# Designing a minibinder for an SRPBCC family protein

The target is an SRPBCC family protein from Acidobacteriota.

Target sequence: MSVDARDEIVIERPRKDVAEVMLEPKYDKLWITGLTNCFPQSPGLMREGLKFERVGTLLGRHYSCQYLVTRSDGESFAEIAADEPFQMKIRYDLAETDGGTAAKIRIQSIGENEYKLPAPALNKAIAEWIAGDLKRLKKRVEDGVD

Starting binder sequence: GRLRRRFERALRRAERTDDWRILFFAEILWIAFQLYEDLEEDGDDGDAEEIEEFLEDVIEALEEIEERLDQ

The predicted pose of the binder on its target:
Amino acid sequence: MSVDARDEIVIERPRKDVAEVMLEPKYDKLWITGLTNCFPQSPGLMREGLKFERVGTLLGRHYSCQYLVTRSDGESFAEIAADEPFQMKIRYDLAETDGGTAAKIRIQSIGENEYKLPAPALNKAIAEWIAGDLKRLKKRVEDGVD
Amino acid sequence: GRLRRRFERALRRAERTDDWRILFFAEILWIAFQLYEDLEEDGDDGDAEEIEEFLEDVIEALEEIEERLDQ
Repeated sequence: MSVDARDEIVIERPRKDVAEVMLEPKYDKLWITGLTNCFPQSPGLMREGLKFERVGTLLGRHYSCQYLVTRSDGESFAEIAADEPFQMKIRYDLAETDGGTAAKIRIQSIGENEYKLPAPALNKAIAEWIAGDLKRLKKRVEDGVD
Repeated sequence: GRLRRRFERALRRAERTDDWRILFFAEILWIAFQLYEDLEEDGDDGDAEEIEEFLEDVIEALEEIEERLDQ
């Protein structure tokens, strides 16, 4: 089974403003679905080697997940690795456009997954999750993070 | 609906697990199901068959998760 899900949205703000929210883990709880909190090991924008923990609820149950930023320029992209719920690479991309910033999220499975789920349905569900997160990110950046 | 009842039954069985990875997949499928159910209520006849097929795929995926709980 393989996952490769993605979506993007145009946020009507300069790329720097989007990056200050999207690439700053302390703001994850403001836009990522189901998150209660995010605990980066050190403050600041995503950069190679930064570890952070996301904490939230799933169907009324508490969960915690560990993440590692494997690559980032702190401006236009980040790559994030996670081992749970499956081994995955999460890619954020920010590109300047005439209307603002195109913000993209892509999630790819890496390695073998012990669950034999239908990949088309799972990819669609993850893409809908991504779409919802991006809409919240747009609202937060355009309205301000406060 | 009949699909909603199948989905809810499978979801309740999946919720009995302490395996948060299974709960994660069930949550994702629940979100997709809710979004597509809302579209079905607002959609026209042109999309009805495609929406129903996707909902069946979501339900089957959740039922496969539920079957793993019986092992």

All structures and outcomes here are computed predictions, and none has been tested by experiment.

## The second helix and its neighbors

What happens when the binder takes F24S, F25L and I31M together?

The combination is predicted to be deleterious, and the starting binder remains the working design. In it, these second-helix residues cover a hydrophobic surface: F24 meets the target's L58, P85 and W129, F25 meets F86, Y115, L117 and L122, and I31 meets W129. The mutant cannot be placed reliably on the target. Trading a ring for a small, polar serine is a plausible cause, but no mutation is isolated.

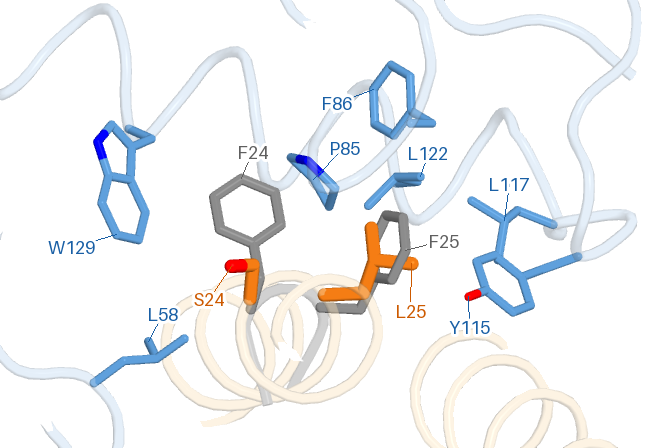
F24S and F25L near the target's L58, P85, F86, Y115 and W129, with old side chains in gray, new ones in orange and target residues in blue. Each close-up shows one of several predicted models, with close polar atoms joined by dashes; only those that persist from model to model count as bonds in the text.

How does the binder respond to E27Q with E64D?

The pair is predicted to be neutral and is not kept. Q27 retains the glutamate's contacts with the target's L58 and W129 but loses L59, including a backbone hydrogen bond. On the third helix, the shorter D64 no longer reaches the target's P118. Neither lost interaction seems essential.

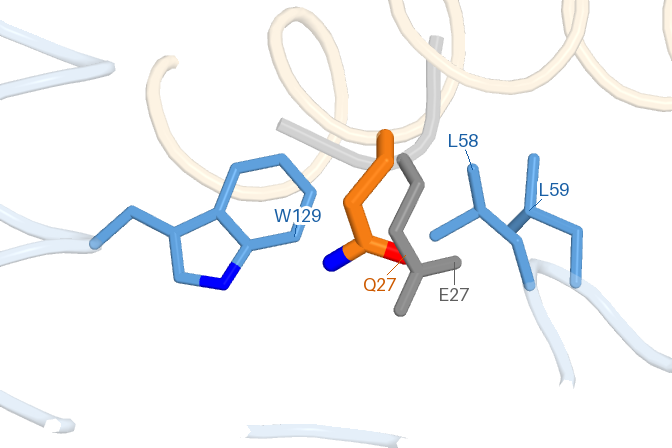
E27Q beside the target's L58, L59 and W129.

What does L29N do in the binder's second helix?

It is computed to be unfavorable and is dropped. L29 has no stable contact with the target, yet the mutant yields no dependable model of the complex. The cause may lie within the binder, since asparagine is polar and a poorer helix former than leucine.

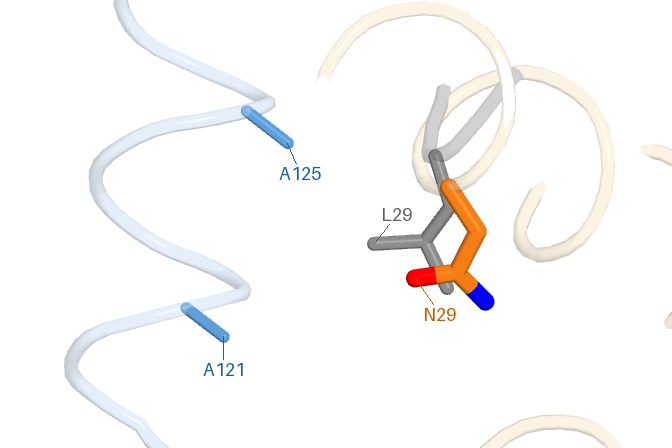
L29N with the target's A121 and A125.

What about reversing a charge with E27K?

This round is predicted to be neutral, so the working design stands. Like glutamine, lysine stays against the target's L58 and W129 and gives up L59. All three residues tried have a stretch of methylene groups, which may matter more here than charge.

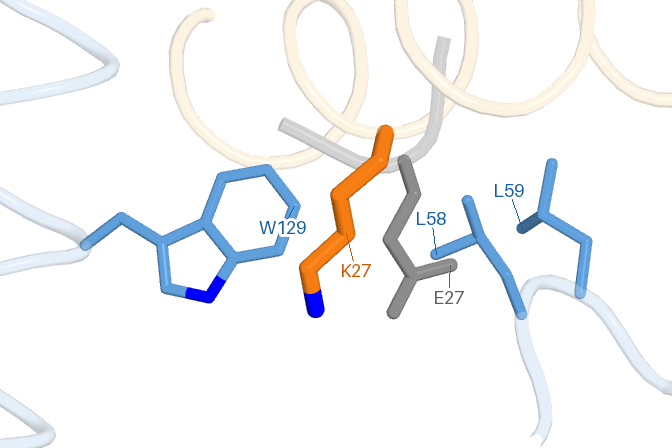
E27K next to the target's L58, L59 and W129.

And if E27K comes with F25L, E50M and I51W?

Together they are predicted to be beneficial, and all four enter the working design. W51, on the third helix, reaches the target's A121 and K124, where isoleucine made no lasting contact. L25 keeps only Y115, K27 lies against L58 and W129, and M50 stays off the target. The binder's W20 also loses a hydrogen bond to the target's E84. The new reach of W51 could explain the gain, though it is not tested alone.

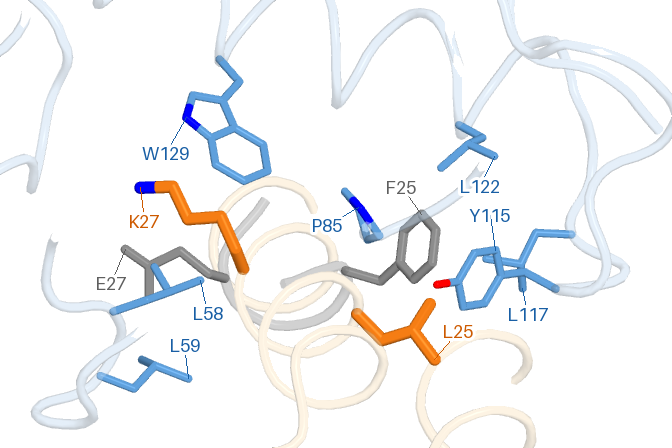
E27K and F25L among the target's L58, L59, Y115, L117, L122 and W129.

What follows from W20L, near the start of the second helix?

The mutation is computed to be favorable and is carried forward. Tryptophan touches the target's L58, Y63, C65, E84 and P85, whereas leucine keeps just Y63, E84 and P85. The smaller footprint does not explain the gain, but a compact side chain may sit more easily here.

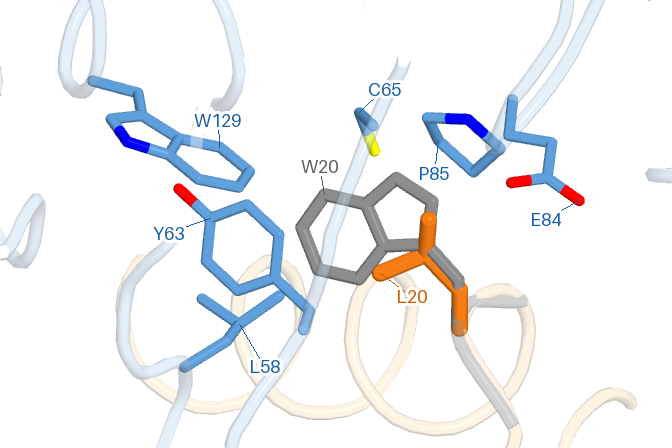
W20L near the target's L58, Y63, C65, E84 and P85.

## The flanking helices and the central face

How do E15G, F54H and V58P fare?

They are predicted to be strongly deleterious and are discarded. The binder's F54 lies against the target's L117, P118, A121 and L122, while the more polar H54 only grazes A121. The binder's P58 contacts P118 in place of valine's L117, and G15 makes a backbone hydrogen bond to the target's R61. Glycine and proline both tend to destabilize helices, which may compound the lost packing.

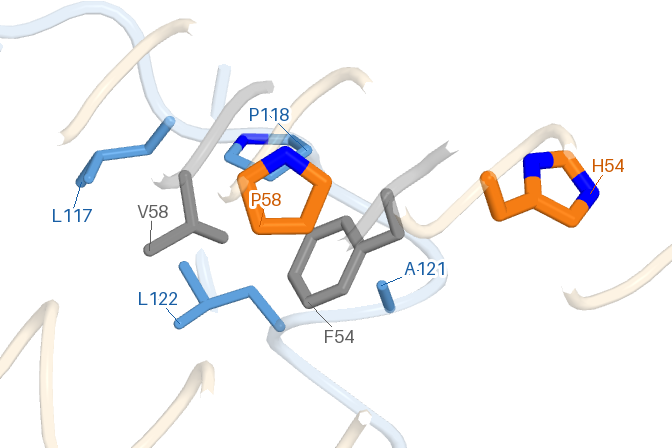
F54H and V58P facing the target's L117, P118, A121 and L122.

What is the effect of E15T, L20F and I31H?

This set is computed to be highly unfavorable and is not adopted. F20 holds the target's Y63 but loses E84 and P85, and H31 gives up isoleucine's contacts with A125, E128 and W129. T15 forms a backbone hydrogen bond to the target's R61. Poorer hydrophobic coverage at either end of the central face probably outweighs that bond.

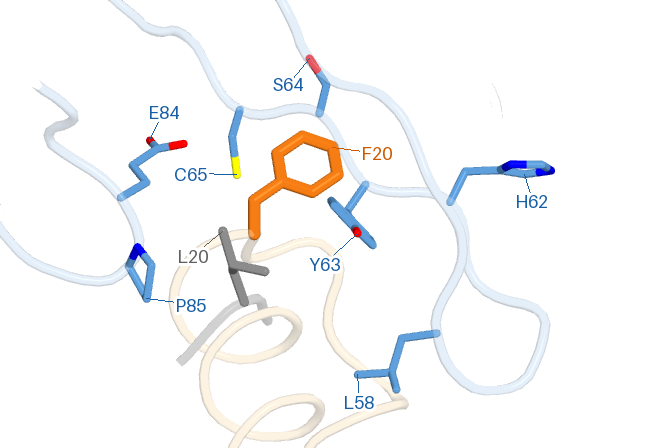
L20F with the target's Y63, E84 and P85.

What does E52R change in the third helix?

The swap is predicted to be neutral and is left behind. Neither side chain engages the target steadily, which may be why either charge is tolerated.

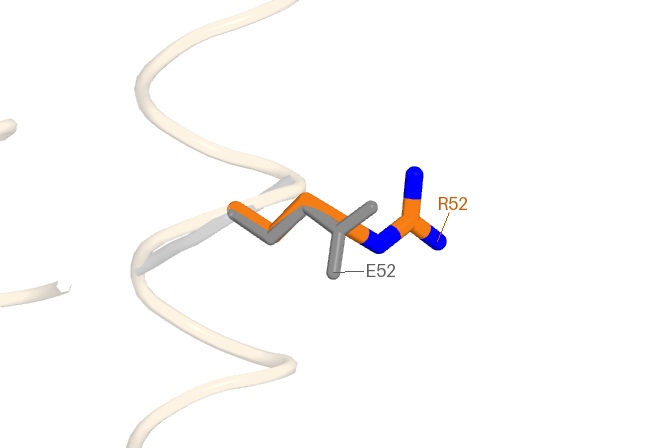
E52R, with no target residue close enough to be drawn.

Where do E15W, K27F, W51L and A61F lead?

The prediction is strongly deleterious, and the working design is unchanged. W15 contacts and hydrogen-bonds to the target's L59 and R61, F27 adds L59, and the binder's F61 reaches Y115. Meanwhile, L51 loses the target's K124 and only brushes A121, and the binder's F24 and I28 lose Y115 and A125, respectively. The added rings may disturb how the helices sit, despite making contacts of their own.

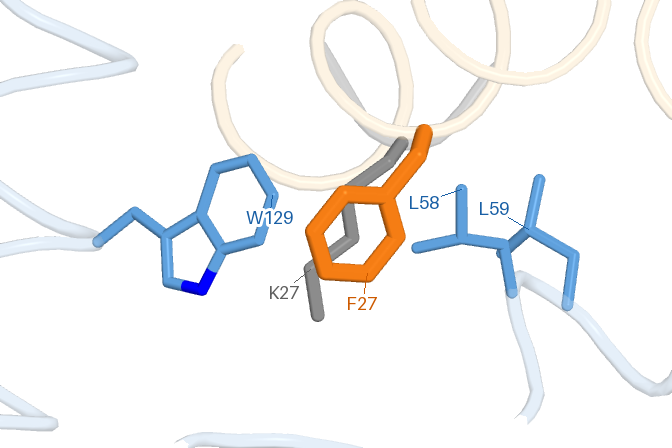
K27F beside the target's L58, L59 and W129.

What happens with F54L alone?

It is computed to be unfavorable, so phenylalanine stays. Leucine retains the target's A121 but loses L117, P118 and L122. Both side chains are hydrophobic, suggesting that this patch needs the breadth of the phenyl ring as well.

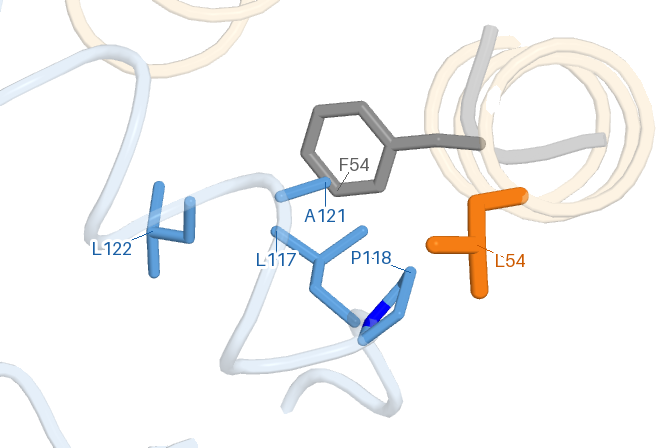
F54L against the target's L117, P118, A121 and L122.

How does the binder handle L11V, R21M, F24Y and L25A?

The four are predicted to be markedly deleterious and are set aside. V11 loses the target's L59, Y24 trades Y115 for L58, and A25 shifts from Y115 to L117. M21 gives up a salt bridge to the target's E114 but gains M1, P85 and F86. The binder's third helix also loosens, with W51 losing A121 and F54 losing P118 and L122. That may account for the decline, but no single mutation can be blamed.

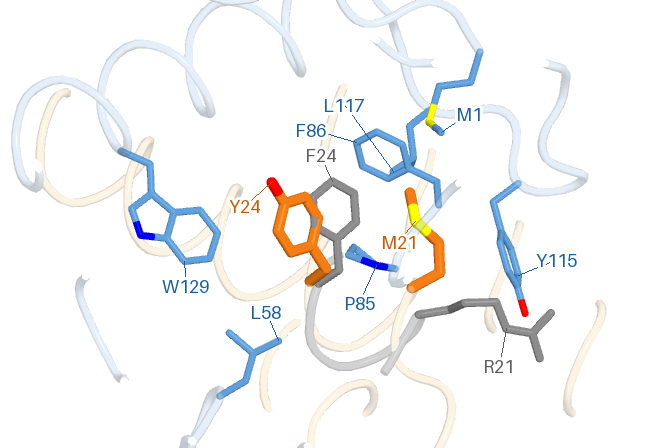
F24Y and R21M among the target's M1, L58, P85, F86, Y115 and W129.

## The rim, the loop and the adjoining helices

What comes of A10V with L35N?

The pair is computed to be unfavorable and is not retained. Binder position 10 stays off the target. N35 hydrogen-bonds to the target's E128, which leucine simply rests against. An exposed hydrogen bond may be a poor exchange for nonpolar contact, and both new residues favor helices less than those they replace.

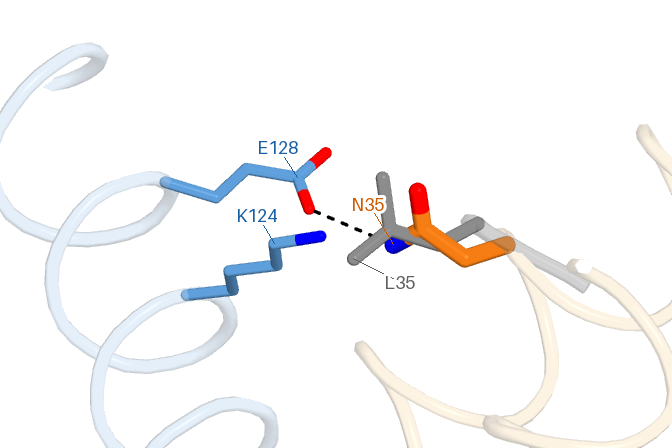
L35N near the target's K124 and E128.

How do E15R, W51M and D57A turn out?

These mutations are predicted to be beneficial and join the working design. R15 settles against the target's L59, which glutamate only skims. M51 keeps A121 and releases K124, now contacted by the binder's L35. A57 has just a glancing contact with the target's L117 and P118, where aspartate lay against P118. Removing a charge beside that nonpolar patch may help, although the contributions cannot be separated.

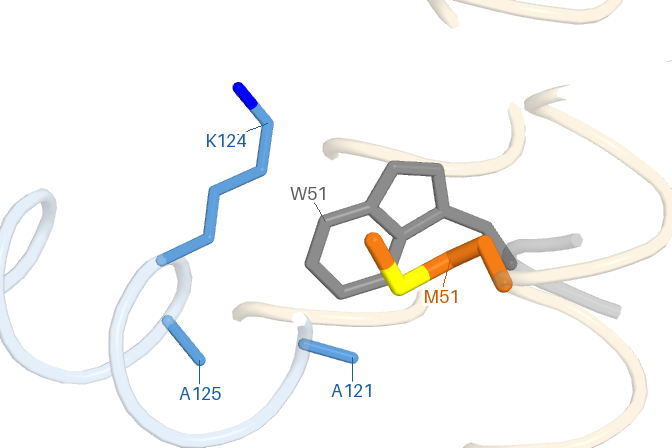
W51M with the target's A121, K124 and A125.

What do T17A and D18E do in the loop after the first helix?

They are computed to be very unfavorable, and the original loop is kept. Before and after, binder position 17 makes a backbone hydrogen bond to the target's R61, and position 18 forms a salt bridge with it. The contacts therefore offer no explanation. Threonine and aspartate often stabilize turns and helix ends, so loop shape may be responsible.

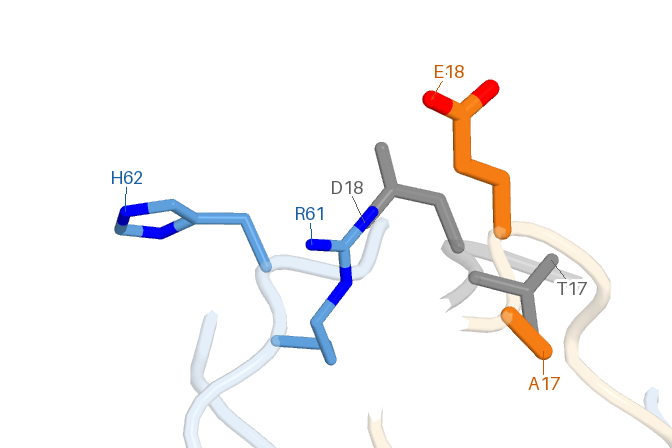
T17A and D18E beside the target's R61 and H62.

What is the result of L11F, K27A and I31Q?

The trio is predicted to be severely deleterious and is dropped. F11 and A27 both gain contact with the target's L59, but A27 loses W129. Q31 keeps W129 while losing A125 and E128, and the binder's F24 leaves F86 and W129. Uncovering the target's tryptophan plausibly costs more than the extra L59 contact returns.

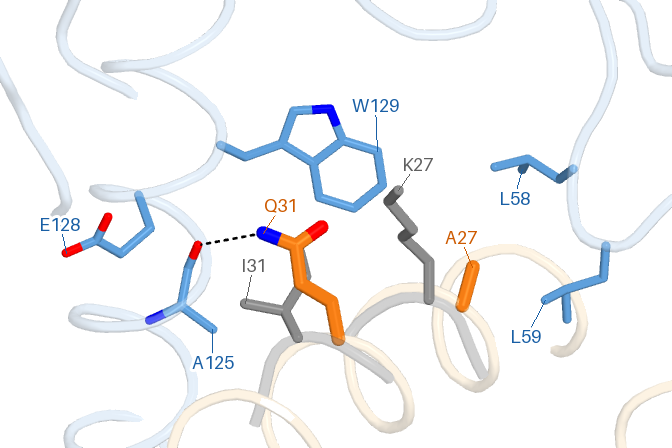
K27A and I31Q near the target's L58, L59, A125, E128 and W129.

What if R15E, L23F, L25K and F54N are combined?

The outcome is computed to be strongly unfavorable, leaving the working design as it is. Beforehand, R15 touches the target's L59, L23 meets L58 and R61, L25 meets Y115, and F54 covers the patch around A121. The mutant has no reliable placement on the target. Putting lysine and asparagine against hydrophobic surfaces is a likely contributor.

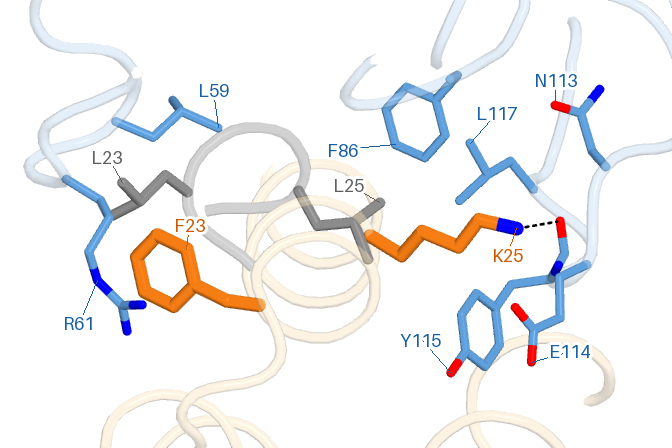
L23F and L25K with the target's L59, R61, F86, Y115 and L117.

How does R21M fare alongside W30E?

The pair is predicted to be beneficial and is adopted. Arginine touches the target's Y115 and forms a salt bridge with E114. Methionine forgoes the bridge, keeps Y115 and adds M1, P85 and F86, a nonpolar cluster that should suit it. E30 lightly touches the target's L59 and replaces a tryptophan with no stable target contact. The two share the credit, and R21M's earlier appearance in a deleterious set shows how much companion mutations can matter.

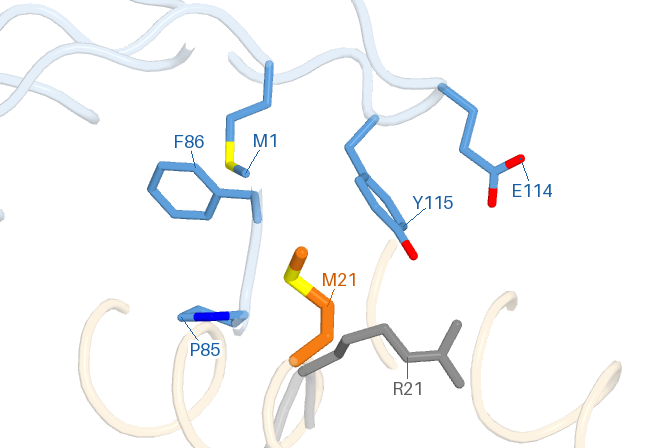
R21M among the target's M1, P85, F86, E114 and Y115.

## The complete interface

This last working design is the best overall, with a confidently modelled interface predicted to be far better than the starting one. It carries E15R, W20L, R21M, F25L, E27K, W30E, E50M, I51M and D57A.

Final binder sequence: GRLRRRFERALRRARRTDDLMILFLAKILEIAFQLYEDLEEDGDDGDAEMMEEFLEAVIEALEEIEERLDQ

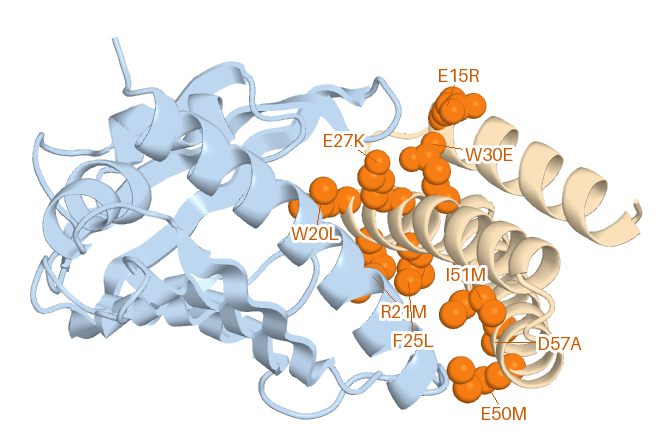
The final complex, with the target in pale blue, the binder in pale orange and side chains that differ from the start as orange spheres.

The predictions favor a largely hydrophobic second helix. Leucine suits binder position 20, against the target's Y63, E84 and P85. Methionine at 21 and phenylalanine at 24 cover the target's M1, P85 and F86, while the binder's L23 meets L58, L59 and R61. The binder's F24, I28 and I31 surround the target's W129, joined by position 27, where glutamate, glutamine and lysine are all tolerated. Leucine at 35 extends the face to the target's K124 and E128.

On the third helix, the predictions favor phenylalanine at 54 over the target's P118, A121 and L122, with methionine at 51 beside it. Polar anchors lie at the edges, where the binder's T17 and D18 hold the target's R61 and its R68 pairs with E114.

The clearest things to avoid are shrinking F54 to leucine, placing asparagine at 29 and replacing the T17 and D18 pair. Evidence from combined mutations also argues against polar residues at 31 or 54, helix-breaking residues, and bulky rings added around the rim.